This site on shikimate kinase asked a binder to reconcile different kinds of chemistry within a small area. A patch of methionine, leucine and isoleucine side chains lay near acidic residues, arginines and a glycine-rich loop, so a nanobody had to cover nonpolar surface while finding partners for the polar groups it buried. All structures and binding outcomes described here were computed, and none was measured.

Target sequence: MTTSDTTVTGAAAQLRELLGSRVIVFVGLMGAGKTAIGRRVATVTGLPFADSDQEIEKASRMSVAELFDAYGETEFRSLEQRVISRLLQERPGVISTGGGAFMNGDTRAAILEAGVSVWLKADIDTLMTRVMKKQTRPLLKTGNPREIMENLMKARYPVYATANVTVNTRDDRREVIADEVMAALVAHLSEKNA

Starting nanobody: QVQLVESGGGLVQAGGSLRLSCAASGFDFSVWRMEWYRQAPGKEREGVAFITSSGHGTRYADSVKGRFTISRDNAKNTVYLQMNSLKPEDTAVYYCNVKLLWFYDDYVGYWGQGTQVTVSA

Computed backbone of the complex, before any changes:
Amino acid sequence: MTTSDTTVTGAAAQLRELLGSRVIVFVGLMGAGKTAIGRRVATVTGLPFADSDQEIEKASRMSVAELFDAYGETEFRSLEQRVISRLLQERPGVISTGGGAFMNGDTRAAILEAGVSVWLKADIDTLMTRVMKKQTRPLLKTGNPREIMENLMKARYPVYATANVTVNTRDDRREVIADEVMAALVAHLSEKNA
Amino acid sequence: QVQLVESGGGLVQAGGSLRLSCAASGFDFSVWRMEWYRQAPGKEREGVAFITSSGHGTRYADSVKGRFTISRDNAKNTVYLQMNSLKPEDTAVYYCNVKLLWFYDDYVGYWGQGTQVTVSA
């Protein structure tokens, strides 16, 4: 029996103890809820939270779109890798990453070495619903958004699948999904520490 | 449907010039950087030049600096590569490329079919 809301020995305390000095790292497509779920997990566990894209924008004083236009994908991914490497040194903690971060081999290797990665896997309907609510309106005028999402899923899901833990997200409360993430992390870390 | 169609390739003598064009459709061309790449037989695809969305920022691979000029016409949804002082080592299939920001930092890359440039000695 555990009580995570009112005692030191709750489920969140169990995760913190098993986690050690590692960083929980959320990966997956934008729209999967990485920042929302990651922030909830960080709150419940008392861990610091960072969003890698916000940290990139803070460090550069440029938006991601401005960085990409001015410098291109290669330089953006290099900056992203350096920012994520810095965040991984701020242990323990929770990081949400941009959808493309885990695709970079050096970034992925650093995440897998220093962190415990969580893929928030969503089906296309969930992703599309959330994308349509966000300020992604420039892309809504570009081609077929659903087809673009399908192509991203085909290209990226095999790589995201190499994350330590996979949690299926859906149209449910973030508290429910966060609880599932913590349970999956506890299960994963108990297996490795046994 | 995003489409990139390259044209203007061909056979040219060393020292000659060619102008490549890439006609773009299916996206808002004016807000995205455009890039030219090339791939010689047996080699990996390499970047040649890029141009920012406004057209004011350009960058070139060292091997083509001073000889190639990238430009764009946002009214015609077209990016160009003017290639002067061509050398046999410029022989390759030339591709244009765009990476569209789908979400905050999620990019989807699109390639044209390419146009062959052959430079004879």
């Amino acid at each position: 029996m555990t009580t995570s809301d009112t005692t030191v020995t709750g489920a969140a305390a169990q995760l913190r103890e098993l986690l050690g000095s590692r960083v929980i790292v959320f990966v997956g497509l934008m729209g999967a809820g990485k920042t929302a779920i990651g922030r909830r997990v960080a709150t419940v566990t008392g861990l610091p939270f960072a969003d890698s894209d916000q940290e990139i924008e803070k460090a550069s004083r440029m938006s991601v779109a401005e960085l990409f236009d001015a410098y291109g994908e290669t330089e953006f991914r290099s900056l992203e890798q350096r920012v994520i490497s810095r965040l991984l040194q701020e242990r323990p903690g929770v990081i949400s990453t941009g959808g493309g971060a885990f695709m970079n081999g050096d970034t992925r290797a650093a995440i897998l070495e220093a962190g415990v990665s969580v893929w928030l896997k969503a089906d296309i309907d969930t992703l599309m619903t959330r994308v349509m609510k966000k300020q992604t309106r420039p892309l809504l005028k570009t081609g077929n958004p659903r087809e673009i999402m399908e192509n991203l899923m085909k290209a990226r899901y095999p790589v995201y699948a190499t994350a330590n833990v996979t949690v299926n997200t859906r149209d449910d409360r973030r508290e429910v999904i966060a609880d599932e993430v913590m349970a999956a992390l506890v299960a994963h870390l108990s297996e490795k520490n046994a | 449907q995003v489409q990139l169609v390259e044209s203007g390739g061909g056979l040219v003598q060393a020292g000659g010039s060619l102008r490549l064009s890439c006609a773009a459709s299916g996206f808002d061309f004016s807000v995205w950087r455009m890039e030219w790449y090339r791939q010689a037989p047996g080699k990996e695809r390499e970047g040649v030049a890029f141009i920012t969305s406004s057209g004011h920022g350009t960058r070139y691979a060292d091997s083509v600096k001073g000889r190639f000029t990238i430009s764009r016409d946002n009214a015609k949804n077209t990016v160009y590569l003017q290639m002067n002082s061509l050398k046999p080592e410029d022989t390759a299939v030339y591709y244009c490329n765009v990476k569209l920001l789908w979400f905050y930092d999620d990019y989807v890359g699109y390639w044209g079919q390419g146009t062959q440039v052959t430079v004879s000695a």

Numbering is sequential along each chain and follows no antibody scheme. Every substitution was in the nanobody and was made on the baseline, the best design up to that point.

## Variant 1: K99M, Y110I

In CDR3, K99 had rested against target F68 and E73, while Y110 grazed target I148. Replacing both was predicted to weaken binding greatly. No reliable pose emerged, so the cause was uncertain, although removing a positive charge near target E73 may have contributed.

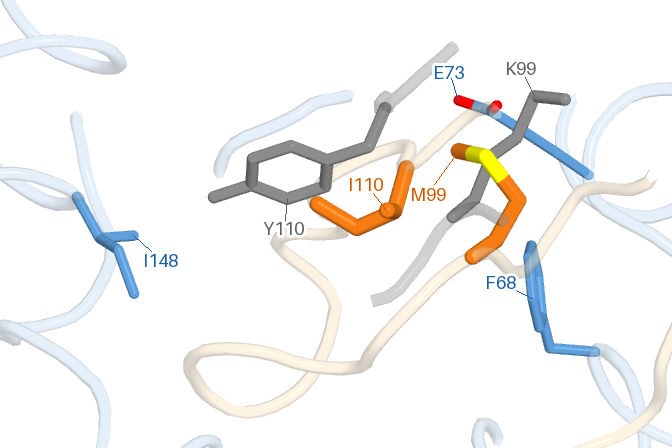
K99M and Y110I are shown with target F68, E73 and I148, with old side chains gray, new ones orange and target residues blue. These views use one predicted model apiece and draw its polar contacts as dashes; the description keeps to bonds found in a majority of the models.

## Variant 2: F27L, F50L, T52E, S53P

Binder F27 had touched target T142 and F50 had brushed target A70, while T52 lay against target D69 and S53 hydrogen-bonded to it. The set was predicted to weaken binding sharply, and the nanobody could not be placed with confidence. Glutamate might repel D69, and proline lacks serine's hydroxyl and backbone NH, but neither effect was isolated.

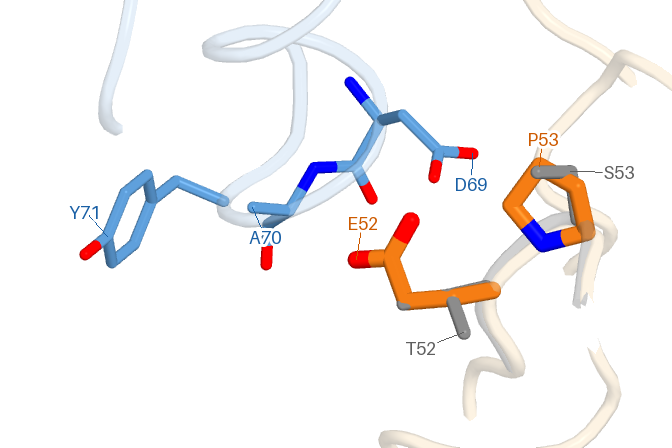
T52E and S53P are laid onto the earlier design's pose beside target D69, A70 and Y71.

## Variant 3: S53L, V108A

Binder S53 had held target D69 through both side chain and backbone, and V108 had contacted target L152. Much weaker binding was predicted. Without a dependable pose, the loss of the serine hydroxyl could not be distinguished from the loss of nonpolar bulk at 108.

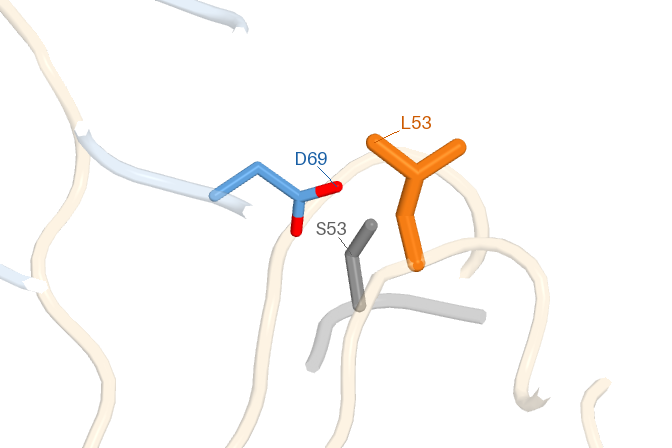
S53L is shown beside target D69.

## Variant 4: F103L, Y104D, D105R, V108M

Binder F103 had contacted target M30, V131 and M149, and V108 target L152. Y104 had hydrogen-bonded to target E57, and D105 to target R77 and G99. These substitutions were predicted to weaken binding severely. The model gave no trustworthy arrangement from which to assign blame.

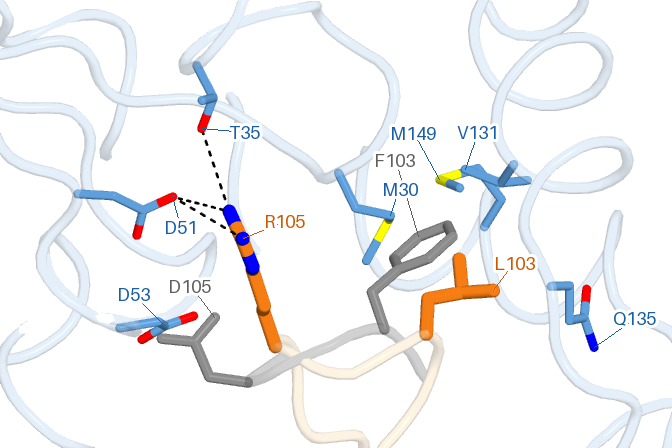
D105R and F103L appear with target M30, D51, D53, V131 and M149.

## Variant 5: Y104R, D105S

Besides bonding to target E57, Y104 had leaned on target D53 and V64. Binder D105 had sat close to the like charges of target D53 and E80. The pair was predicted to strengthen binding and became the baseline.

R104 formed salt bridges with target D51 and D53. S105 hydrogen-bonded to target D53 and kept the backbone bond to target R77. Adding a positive charge and removing a negative one probably suited this acidic patch, though each substitution's share was unknown.

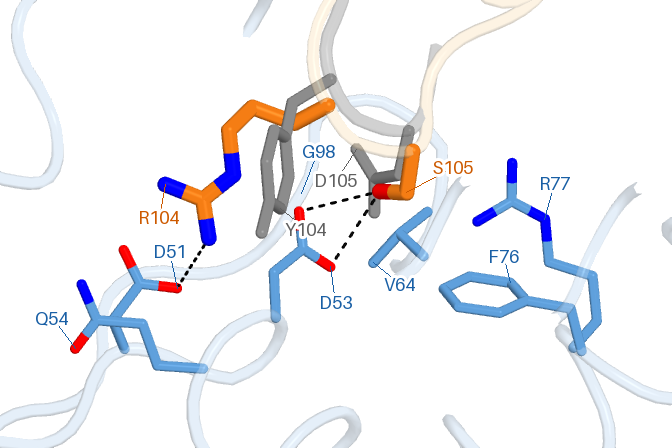
Y104R and D105S are shown among target D51, D53, V64, F76 and R77.

## Variant 6: F103G, Y107F

In this baseline, F103 lay against target M30 and K134, while Y107 touched target F68 and hydrogen-bonded to target E73. Trimming both side chains was predicted to strengthen binding, and both substitutions were carried forward.

G103 only skimmed target M30 and R137, and F107 settled against target F68, E73 and R77. Binder R104 lost its bridge to target D53. The contacts offered no clear explanation, though glycine may have let the loop sit more comfortably.

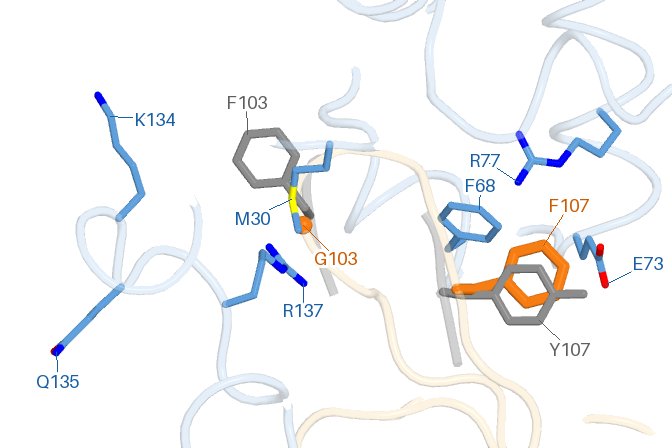
F103G and Y107F appear with target M30, F68, E73, R77 and K134.

## Variant 7: F50W, L101I, W102F, G109S

Binder W102 had occupied the hydrophobic patch of target M30, L139, L140, P145, I148, M149 and L152. L101 had touched target A65, F50 had grazed target A70, and G109 had no persistent partner. Together the substitutions were predicted to strengthen binding, and this variant became the baseline.

F102 and I101 kept their predecessors' partners, while W50 and S109 made no lasting contact. Binder R33 shifted a hydrogen bond from the backbone of target F68 to that of A70. The smaller ring may have fitted more easily, but the contacts did not reveal the source of the gain.

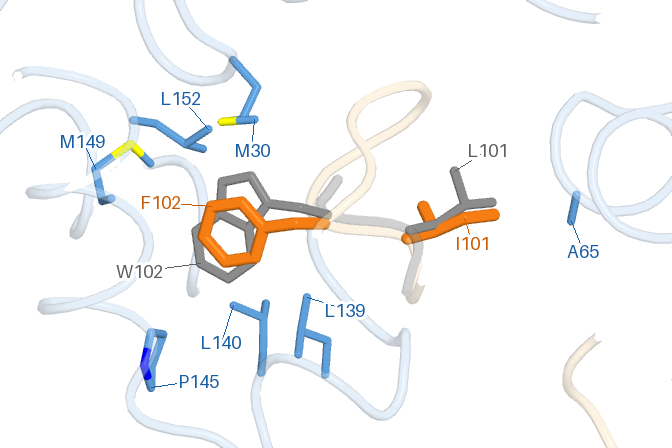
W102F and L101I are shown with target M30, A65, L139, L140, M149 and L152.

## Variant 8: T52R, R104Y

Binder T52 had rested on target D69, and R104 by now bridged target D51 and E57. The pair was predicted to weaken binding. R52 gained a salt bridge to target D69, but binder R33 lost its backbone bond to that residue. Y104 hydrogen-bonded to target E57 and packed more broadly, without the ionic pairs. Apparently the new interactions did not repay those lost.

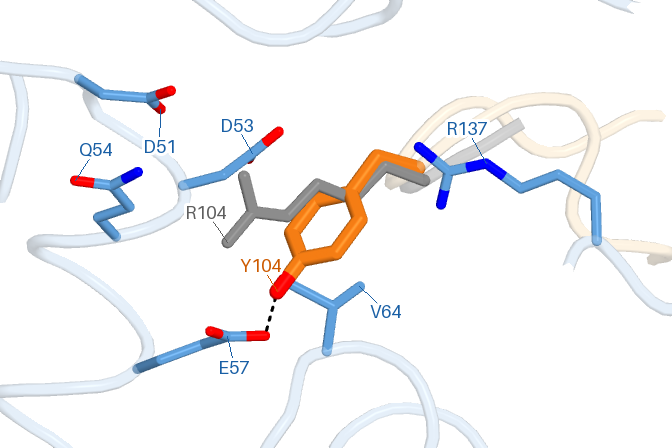
R104Y is shown among target D51, D53, E57, V64 and R137.

## Variant 9: I101R, G103F, S105D, F107Y

Binder I101 had touched target A65, the G103 backbone had bonded to target Q135, and S105 to target D53. F107 had nestled among target F68, E73, F76 and R77. This set, which restored three starting residues, was predicted to weaken binding.

D105 bridged to target R77 but again approached target D53 and E80. Y107 retained only target F68, R101 made little contact, and binder R104 lost its bridge to target E57. Renewed repulsion and poorer packing around 107 were plausible causes.

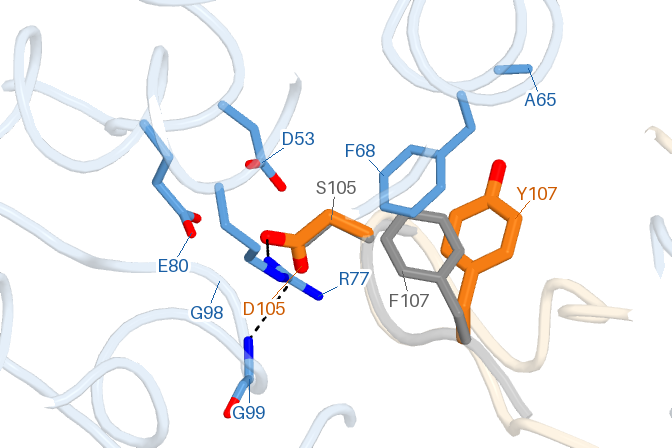
S105D and F107Y appear with target D53, F68, R77, E80 and G99.

## Variant 10: F27V, V31H, L100V, R104V

Binder F27 and V31 had brushed target T142 and D69, respectively. L100 had contacted target L139, and R104 had bridged target D51 and E57. Predicted binding was essentially unchanged, and the baseline was kept.

V104 simply lay against target D53. V27 and V100 met target T142, while binder H31 and D28 reached target P138. Either this packing offset the lost salt bridges, or those bridges were worth less than they appeared.

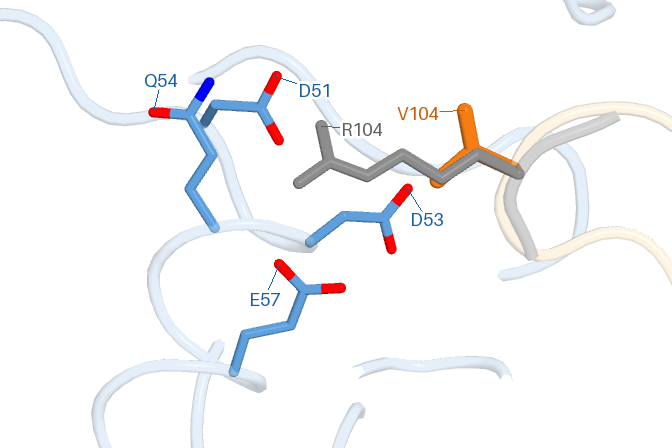
R104V is shown with target D51, D53, Q54 and E57.

## Variant 11: F27Y, L100G, D106L, Y110W

Binder D106 had paired with target R156 and hydrogen-bonded to the backbone of target G100. Binder L100 and Y110 had both touched target L139, and F27 had grazed target T142. The combination was predicted to weaken binding.

L106 stayed against target M30 and G99 without the polar interactions. Glycine at binder position 100 lost steady contact, and W110 moved to target I148. Losing the carboxylate probably mattered, as may the reduced cover over target L139.

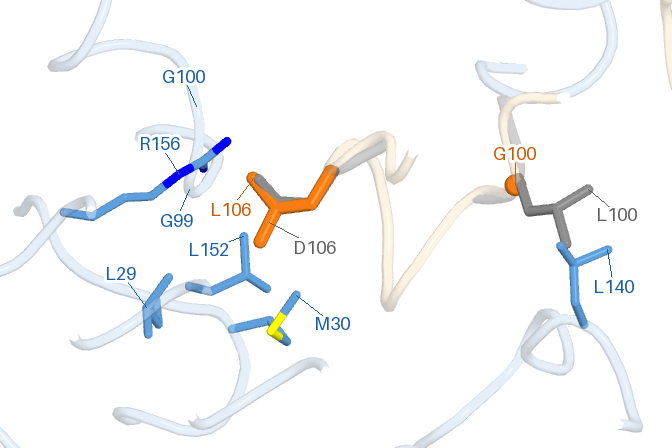
D106L and L100G appear with target M30, G99, G100, L140 and R156.

## Variant 12: S53T, F102R, D106N, Y110L

Binder S53 had bonded to target D69, F102 had filled the hydrophobic patch, D106 had bridged target R156, and Y110 had touched target L139. Changing all four was predicted to weaken binding greatly, and no convincing pose remained. A charged arginine in the nonpolar patch was one likely liability.

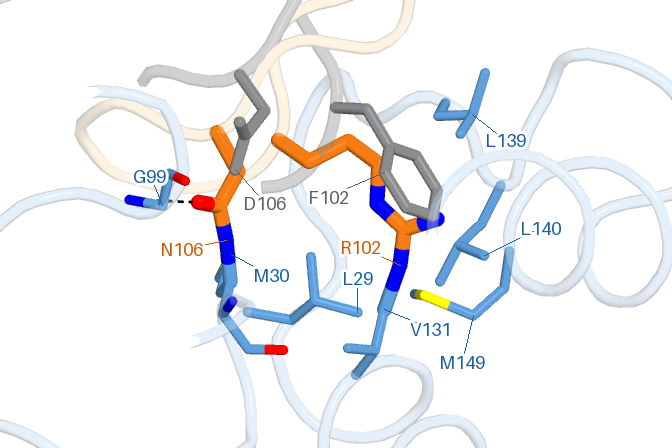
F102R and D106N are shown with target M30, G99, L139, L140 and M149.

## Variant 13: F102W, G103R, R104K, Y110D

Alongside F102 in the patch, G103 had bonded to target Q135, R104 had paired with target D51 and E57, and Y110 had lain on target L139. The prediction was for far weaker binding, with no settled pose. Tryptophan had been accommodated at 102 earlier, so suspicion fell more on the other substitutions or on their combination.

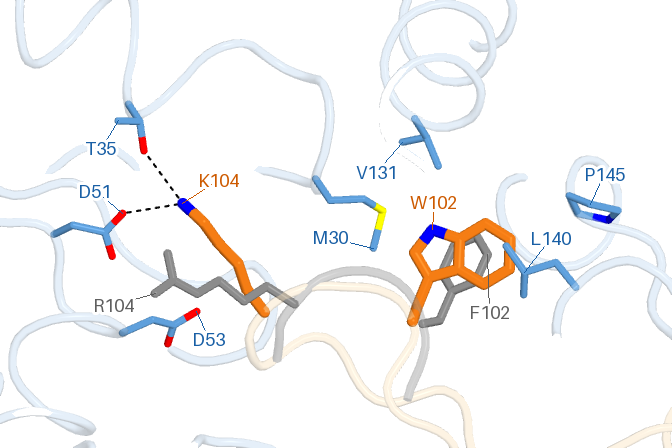
F102W and R104K appear with target M30, D51, D53, L140 and P145.

## Variant 14: F102Q, R104K, D106N, Y110N

Binder F102 and Y110 had covered nonpolar surface, while R104 and D106 had supplied salt bridges. These substitutions were predicted to weaken binding by a wide margin.

Q102 reached only target M30 and L140, and N110 had no stable partner. K104 still bridged target E57, and N106 held target R156 by a hydrogen bond in place of the salt bridge. Lost hydrophobic burial probably compounded the reduced charge pairing.

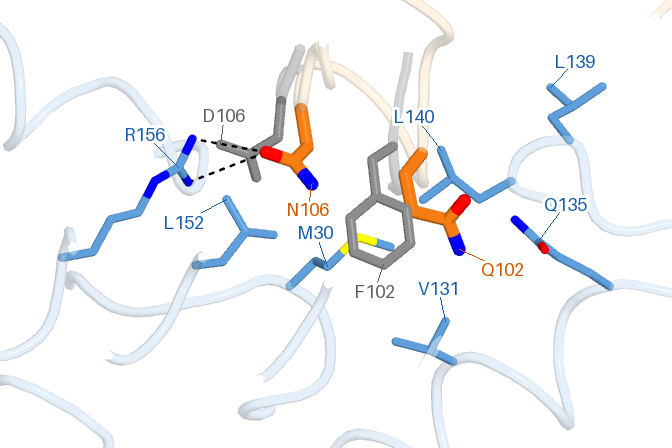
F102Q and D106N are shown with target M30, L139, L140, L152 and R156.

## Variant 15: I101M, F102Q

Binder I101 had contacted target A65, and F102 had spanned the hydrophobic patch. The pair was predicted to weaken binding. M101 kept the same partner, but Q102 lost target P145, I148, M149 and L152. That loss was the likelier cause, perhaps softened by binder V108 picking up target I148 and L152.

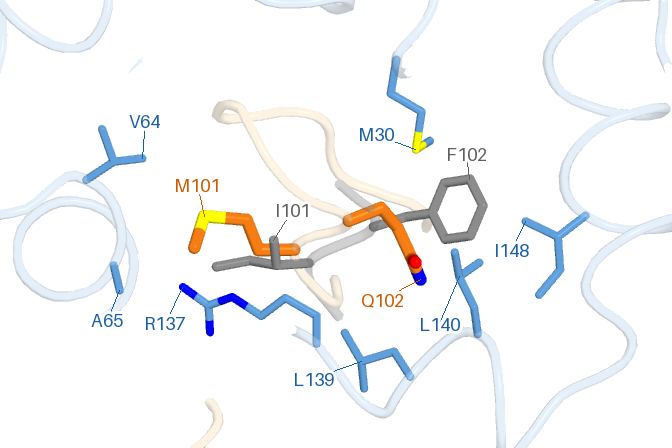
F102Q and I101M appear with target M30, A65, L139, L140 and I148.

## Variant 16: T52I, F102G

Binder T52 had leaned on target D69, while the F102 ring had sat in the patch. Replacing them was predicted to weaken binding drastically. I52 touched target D69 and A70, whereas G102 scarcely reached target M30 and L139, and binder L100 also lost target L139. Vacating the patch was the most plausible explanation.

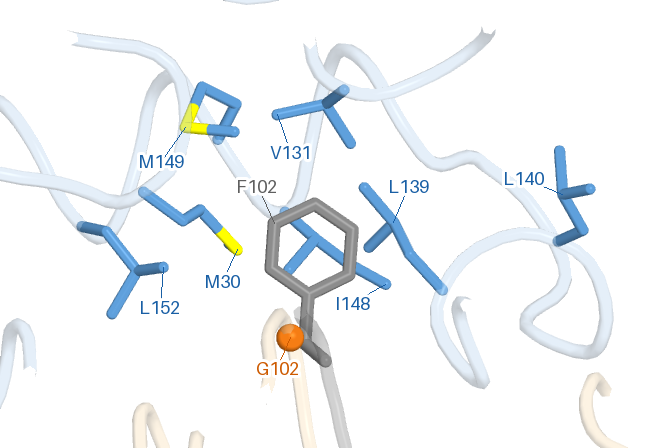
F102G is shown with target M30, L139, L140, I148, M149 and L152.

## The resulting design

Variant 7 was the best overall, with a confidently modelled interface and far stronger predicted binding than the starting nanobody. It carried F50W, L101I, W102F, F103G, Y104R, D105S, Y107F and G109S.

Final sequence: QVQLVESGGGLVQAGGSLRLSCAASGFDFSVWRMEWYRQAPGKEREGVAWITSSGHGTRYADSVKGRFTISRDNAKNTVYLQMNSLKPEDTAVYYCNVKLIFGRSDFVSYWGQGTQVTVSA

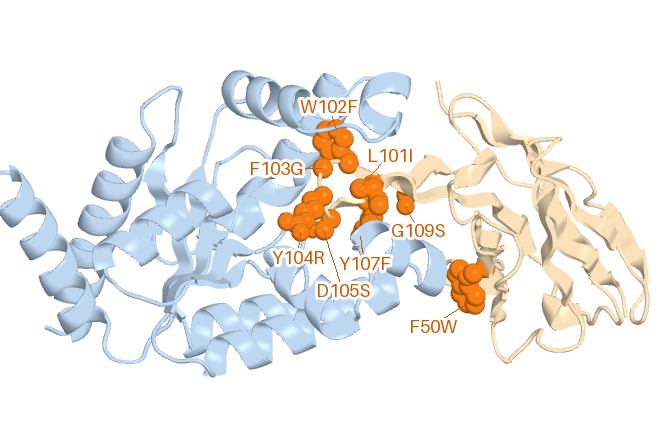
The whole complex is shown with the target pale blue, the binder pale orange and side chains that differ from the start as orange spheres.

## What the target wanted

The predictions favored an interface carried mainly by CDR3. Binder position 102 called for an aromatic ring in the patch around target M30, L140 and M149, and phenylalanine suited 107 beside target F68 and F76. Glycine at 103 belonged to the preferred loop. Charge preferences were local: aspartate at 106 faced target R156, whereas neutral serine at 105 suited target D53. Arginine at 104 complemented the target's acids, although valine was tolerated alongside other changes. Binder R33, T52 and S53 held the region around target D69, and K99 lay beside target E73.

The predictions argued against polar residues or glycine at 102, removing the carboxylate at 106, restoring one at 105, and replacing S53. Because substitutions always came in groups, each of these preferences remained an inference.